The target was a ferredoxin from a Candidatus Aenigmatarchaeota archaeon: MGRYRIEYTRNKCIGAFSCVSIDSDNWTMNDDNKADLVNGKKIQEEKDGQDEIWAVEVELDDPKNLVAGAQACPVNVIKVIDLQTGQVLAP

The starting design was a 65-residue minibinder: RREQLRLVDLQLVGNQRAKDIVRRMIAEEEAAPDGSADEIASNRRILRKIHAIKVVLLARKRALQ

Modelled complex:
Amino acid sequence: MGRYRIEYTRNKCIGAFSCVSIDSDNWTMNDDNKADLVNGKKIQEEKDGQDEIWAVEVELDDPKNLVAGAQACPVNVIKVIDLQTGQVLAP
Amino acid sequence: RREQLRLVDLQLVGNQRAKDIVRRMIAEEEAAPDGSADEIASNRRILRKIHAIKVVLLARKRALQ
Repeated sequence: MGRYRIEYTRNKCIGAFSCVSIDSDNWTMNDDNKADLVNGKKIQEEKDGQDEIWAVEVELDDPKNLVAGAQACPVNVIKVIDLQTGQVLAP
Repeated sequence: RREQLRLVDLQLVGNQRAKDIVRRMIAEEEAAPDGSADEIASNRRILRKIHAIKVVLLARKRALQ
């Protein structure tokens, strides 16, 4: 069981929904044509040049779909961090 | 209008990336001696979702032209 942090810059999402298609356990569609991070918490507001950032930590046996979903994002707004190694696995 | 077309083209880039990634995942699972039929079936369902989104994106692109 590995531990992972997902960081998502929501204001830059363009609604390609590759993440939702590949990794539906962690992503849903919102009516505003952006993805939402399941169980995500907003950790930064979009204001004064700052981006709107959402984050969650998850435990997974295999991060394959999580990493694949993040890699498919055409605007590279999904960061996946392995919390046991410190390695950034995506974008 | 031009901004909307650029966004749809970027969405199509992501759609193609997703397709390529999931196809590779299927090929790797099919080649693995301990490969899972359930995993392959799940990834094939994901490919169908990716295709359905592509159809919508292509229709939107036609409407913007």

The site comprised the target's loop at I14 to F17, the helical S18 to I22 beside M29, and a stretch from D62 to N76. From the binder's first helix, L7, L10 and Q11 lay against target I14, while G14 hydrogen-bonded through its backbone to target S18. Binder R17 and I21 met the region around target A72, and M25 reached target K64 and A68. Binder A18 and V22 packed on target I22, as did I46 from the second helix, where E39 formed a salt bridge with target K64.

Every structure and effect on binding described here was predicted by computer, and none was measured. Each round edited the incumbent, the best design up to that point.

## Round 1: R17Y and A18K

Together, R17Y and A18K were predicted to weaken binding. Binder R17 had hydrogen-bonded to target N76 and the C73 backbone, while A18 nestled against target I22. The variant could not be placed reliably. Tyrosine may have failed to replace those bonds, or lysine may have crowded the alanine's spot.

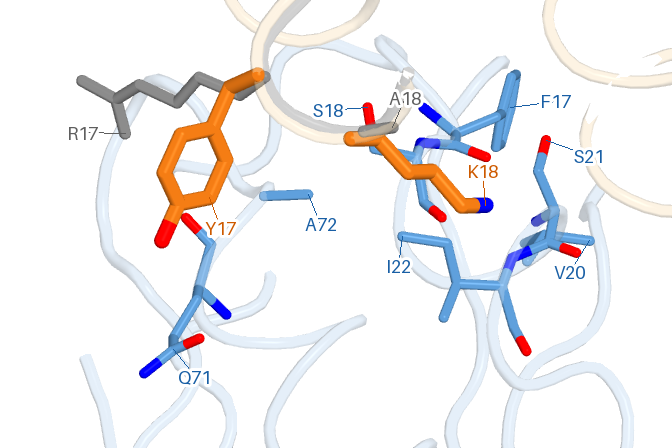
R17Y and A18K laid onto the earlier pose near target S18, I22 and A72, with old side chains gray, new ones orange and target residues blue. These views use one predicted model apiece and draw its polar contacts as dashes; only those that persist from model to model count as bonds in the text.

## Round 2: Q11M and V13K

Predicted affinity fell with Q11M and V13K. Binder Q11 had hydrogen-bonded to the backbone of target I14 and G15, which methionine's side chain cannot do, whereas V13 had no lasting contact. That made Q11M the likelier cause, though no dependable pose emerged to check it.

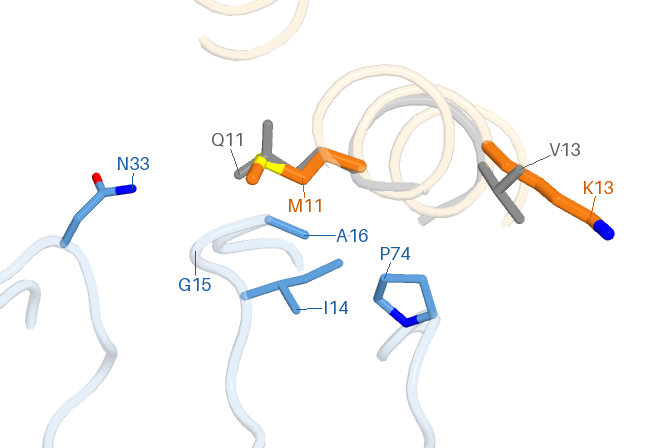
Q11M and V13K near target I14, G15, A16 and P74.

## Round 3: D20N and S42K

D20N and S42K were predicted to improve binding greatly, and both were carried forward. Binder position 20 had no steady contact before or after, and K42 only grazed target N65, though binder L10 gained packing on target V75. These contacts hardly explained so large a gain. The added positive charge may have suited this acidic target.

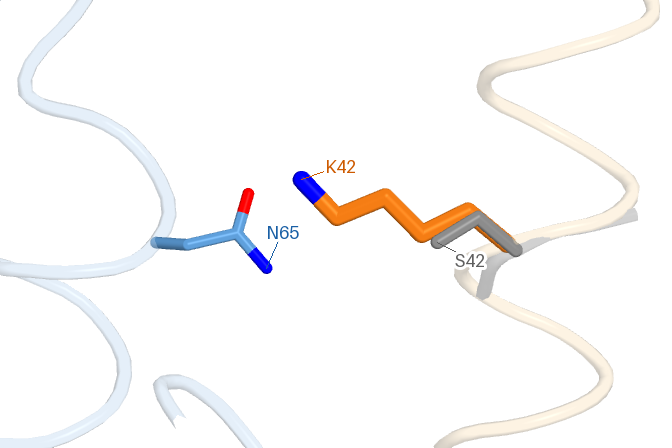
S42K beside target N65.

## Round 4: L7Y and Q11L

L7Y with Q11L was expected to hurt badly. Binder Y7 kept the packing on target I14 and added a hydrogen bond to its backbone. However, L11 lost glutamine's backbone bonds and its contact with target G15, and binder L10 left target V75. The loop's backbone seemed to need a polar partner at binder position 11.

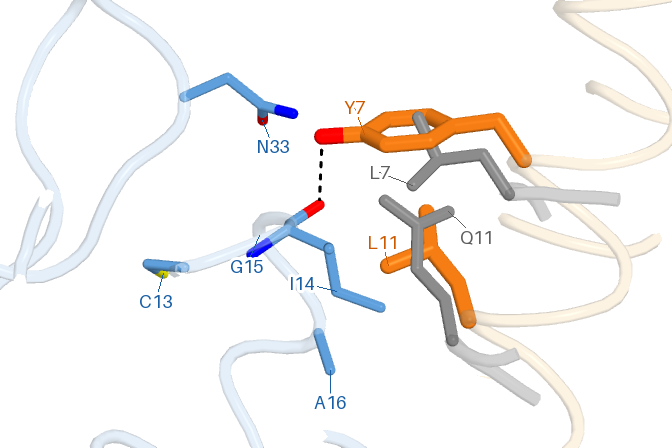
Q11L and L7Y by target I14, G15 and A16.

## Round 5: R44Y and K49F

R44Y and K49F raised predicted affinity, giving a new incumbent. Binder K49 had only brushed target S21 and S24, but F49 packed on target V20, S21 and M29, and binder I53 gained contact with target F17. Position 44 made no steady contact either way. Covering a largely nonpolar patch with a ring plausibly helped, although the edits were not separated.

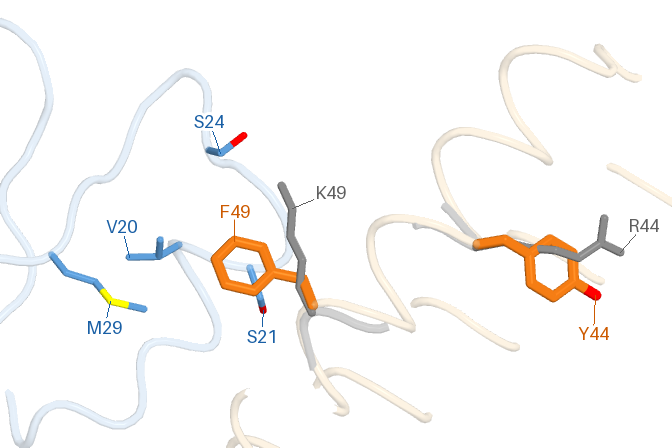
K49F and R44Y, with target V20, S21, S24 and M29.

## Round 6: Q11E and R17M

Q11E and R17M were predicted to impair binding severely. Binder E11 still packed on the target loop but lost the hydrogen bond to I14's backbone, probably because glutamate lacks glutamine's donor group. Binder M17 lay on target A72 and P74 without arginine's bond to C73. Binder L7 and I53 also lost their packing.

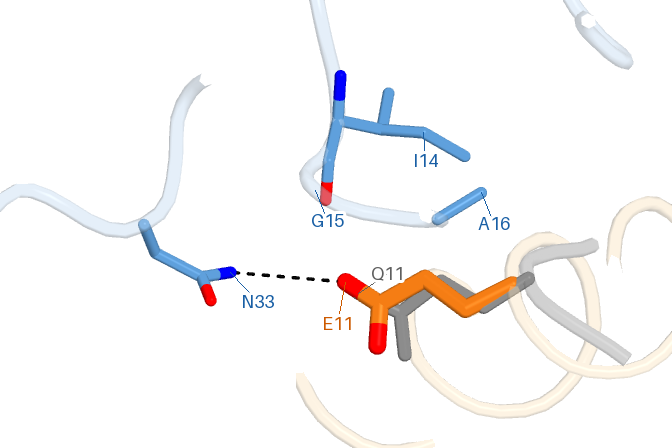
Q11E against target I14, G15 and A16.

## Round 7: K42H and F49L

Predicted affinity dropped sharply with K42H and F49L, and no trustworthy pose was found. Histidine removed most of the positive charge near target N65, while leucine offered less surface than phenylalanine to target V20, S21 and M29. This round alone could not apportion the loss.

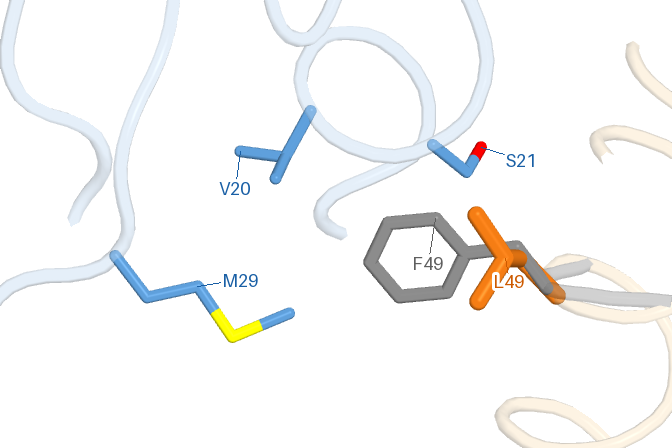
F49L overlaid on the earlier pose by target V20, S21 and M29.

## Round 8: L10M and G14I

L10M and G14I were expected to hurt greatly. Binder L10 had fitted against target I14, P74 and V75, and G14 came close enough for its backbone to bond to target S18. The variant's placement was uncertain, but a branched side chain replacing glycine could well have forced the helix away.

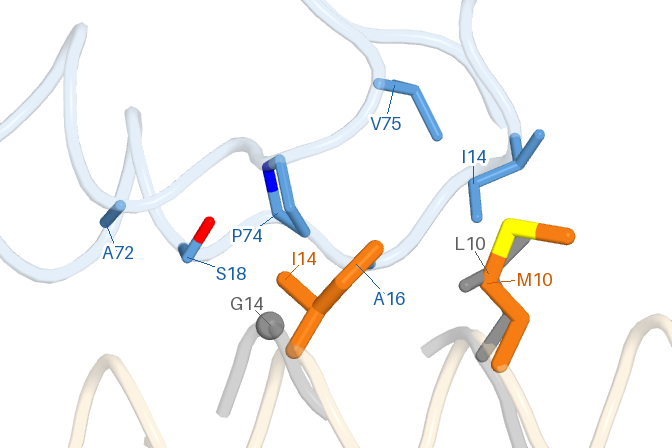
G14I and L10M among target I14, S18, P74 and V75.

## Round 9: N15E and M25D

The pair N15E and M25D was predicted to weaken binding markedly, leaving no reliable pose. Binder N15 had skimmed target S18, and M25 had packed on target K64. Aspartate is too short and polar to mimic methionine's packing, and two extra negative charges may have been unwelcome.

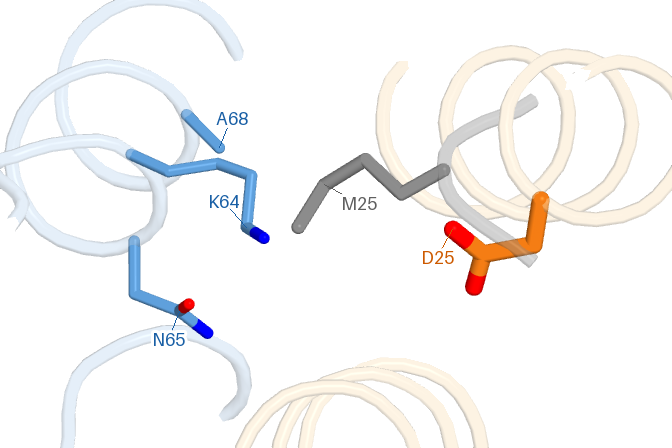
M25D placed on the earlier pose near target K64, N65 and A68.

## Round 10: A18G and E39N

With A18G and E39N, predicted affinity fell steeply and the pose became uncertain. Glycine removed the binder methyl group that had touched target I22, and it also tends to destabilize helices. Asparagine could not keep binder E39's salt bridge to target K64. Either loss could have contributed.

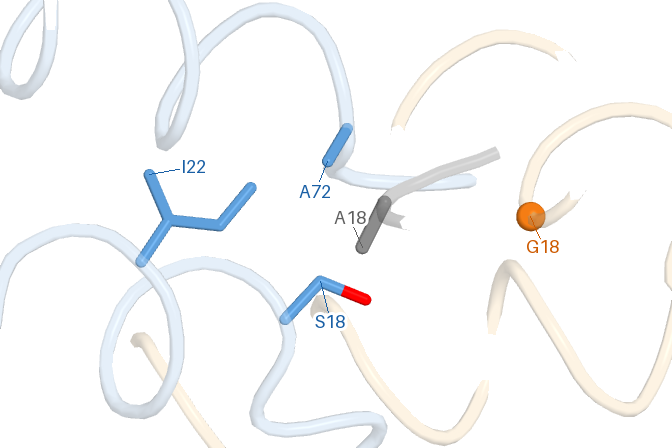
A18G superposed on the earlier pose by target S18, I22 and A72.

## Round 11: F49L and I50V

F49L and I50V left predicted affinity essentially unchanged, so the incumbent stayed. Binder L49 kept target S21 but lost V20 and M29, while position 50 gave up only a glancing contact with target I22. Since F49L was tolerated here, K42H became the stronger suspect for round 7.

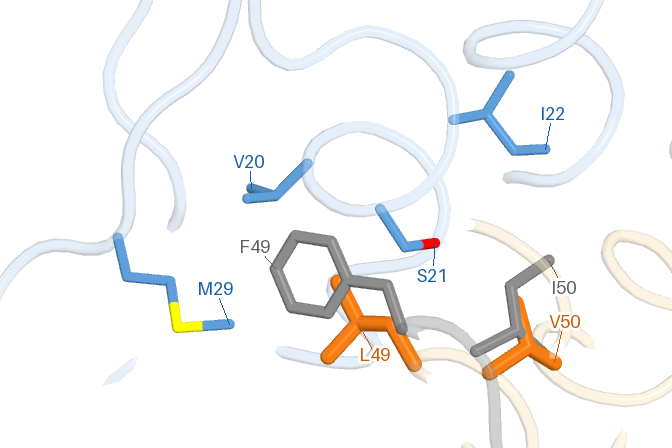
F49L and I50V facing target V20, S21, I22 and M29.

## Round 12: A18T and F49Y

A18T and F49Y were predicted to impair binding substantially. Binder T18 kept target I22 and added a hydrogen bond to target S18, while Y49 retained only target S21. Farther along, binder L10 lost target P74, and Q11 stopped packing on target I14 and G15. Threonine's extra bulk may have shifted the first helix, costing more than its new bond supplied.

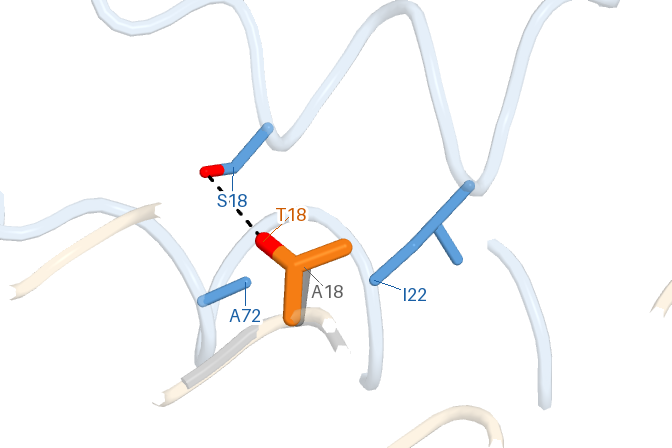
A18T near target S18, I22 and A72.

## Round 13: E29A and R48K

E29A and R48K were predicted to strengthen binding, and both joined the incumbent. Binder A29 lost glutamate's faint contact with target K64, and position 48 had no steady partner before or after. Binder E39 now sat near target D62, a normally unfavorable pairing of like charges. The contacts did not explain the gain, though the binder had again shed a negative charge.

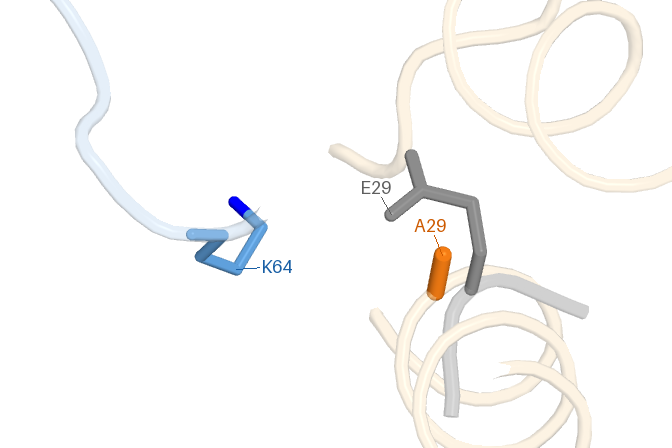
E29A near target K64.

## Round 14: F49K and I53H

F49K and I53H were expected to make little difference, and were not kept. Binder K49 merely grazed target S21, and H53 traded packing on target F17 for light contact with A16 and F17. Binder Q11 lost its packing on target I14, but Q11 and R17 gained hydrogen bonds to target G15 and N76, respectively, perhaps compensating. The ring introduced in round 5 was evidently dispensable here.

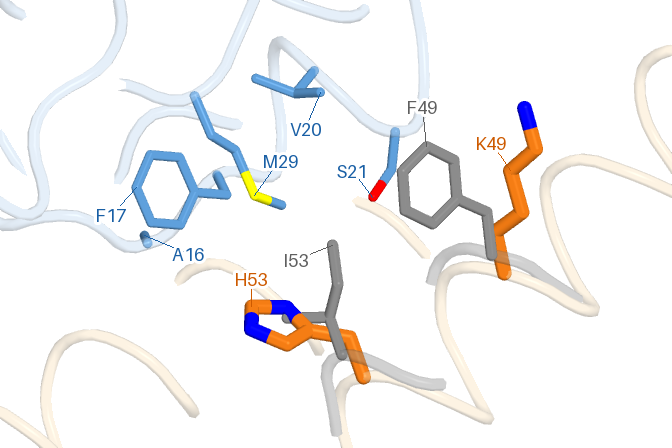
I53H and F49K by target A16, F17, V20, S21 and M29.

## Round 15: L7E and R17K

Predicted affinity held about level with L7E and R17K, and the incumbent remained. Binder E7 still packed on target I14. Binder K17 stayed on target A72 but lost arginine's bonds to the Q71 and C73 backbone. Those bonds thus seemed optional, and a long, positive side chain may have been enough.

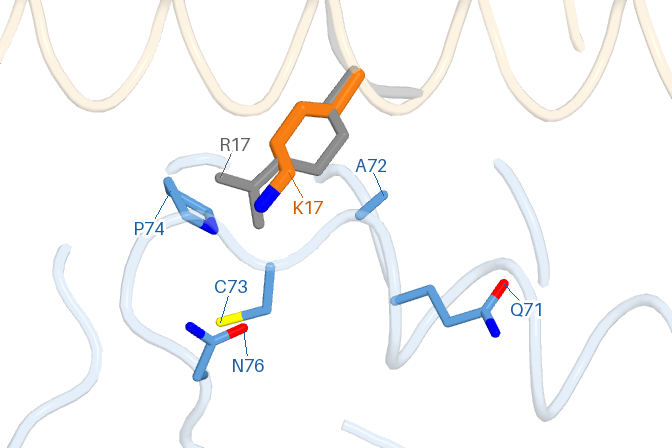
R17K beside target Q71, A72 and C73.

## Round 16: L10K and A18V

L10K and A18V were predicted to weaken binding drastically, and the variant found no convincing pose. Lysine put a charge where binder L10 had met the nonpolar target residues I14, P74 and V75. Valine, branched like the earlier threonine, may have been too bulky against target I22.

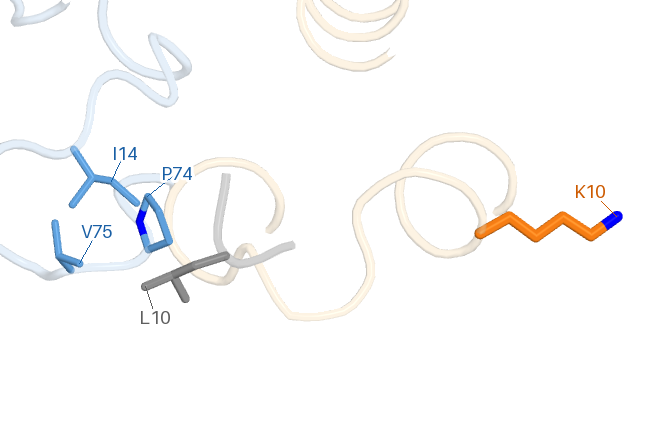
L10K laid onto the earlier pose among target I14, P74 and V75.

## Round 17: I50Q and I53V

I50Q with I53V was expected to hurt a great deal. Binder Q50 gained a hydrogen bond to target S21, but the shorter V53 no longer reached target F17. Binder L10 lost target P74 and V75, and Q11 its packing on target I14, despite new contacts from binder V13 to P74 and Q11 to G15. Since round 14 had tolerated weaker contact with F17, this wider rearrangement may have mattered more.

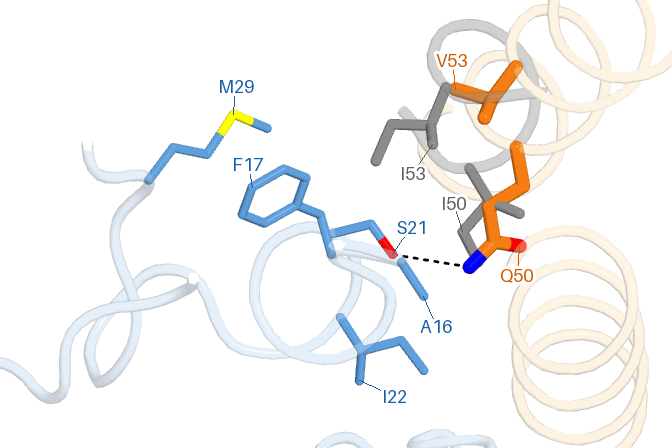
I50Q and I53V near target F17, S21 and I22.

## Round 18: I21V and E39R

I21V and E39R lowered predicted affinity. Binder I21 had spanned target A68, Q71 and A72, but valine reached only A68. Binder R39 removed the like-charge pairing with target D62 without finding a steady partner. The lost packing was the more visible cost, though neither edit was tested alone.

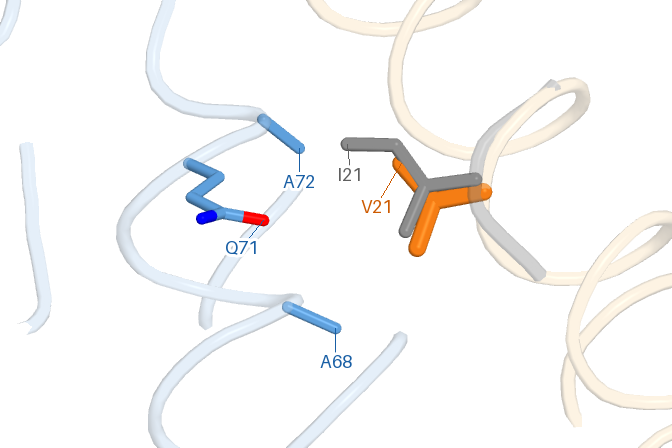
I21V against target A68, Q71 and A72.

## The final design

The best design came from round 13. It carried D20N, E29A, S42K, R44Y, R48K and K49F, and was predicted to bind far better than the start, with a confidently modelled interface.

Its sequence was: RREQLRLVDLQLVGNQRAKNIVRRMIAEAEAAPDGSADEIAKNYRILKFIHAIKVVLLARKRALQ

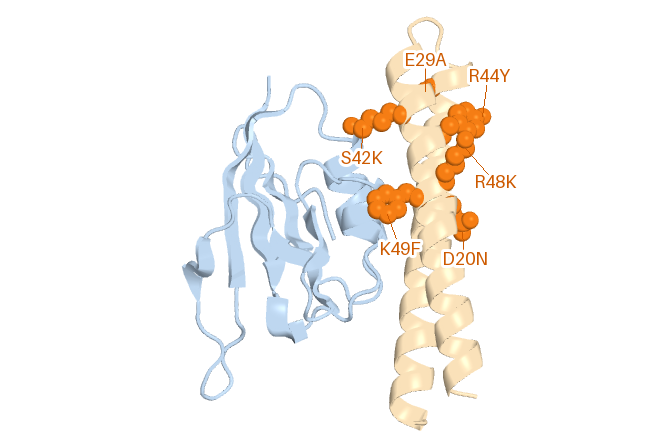
The final complex, with the target pale blue, the binder pale orange and side chains changed from the start as orange spheres.

## What this target wants

Because edits came in pairs, preferences at single positions remained inferences. The predictions favored a closely seated first helix in the binder: nonpolar L10 against target I14, P74 and V75, Q11 hydrogen-bonding to the loop backbone, and tiny G14 by target S18. They favored alanine at binder position 18, where every larger or smaller replacement came in a variant with weaker predicted binding. They also favored a long, positive side chain at binder position 17, I21 across target A68 to A72, and M25 on target K64 and A68. Binder V22 and I46 packed on target I22 but were never varied.

On the binder's second helix, the predictions favored keeping K42. F49 and I53 covered target V20, M29 and F17, although some replacements there were tolerated, as was glutamate at binder position 7.

The predictions argued against bulk at binder positions 14 and 18, charge at 10, loss of the amide at 11, and shorter side chains at 21 and 25. They also disfavored new hydrogen bonds that came at the expense of the packing around target I14, P74 and V75.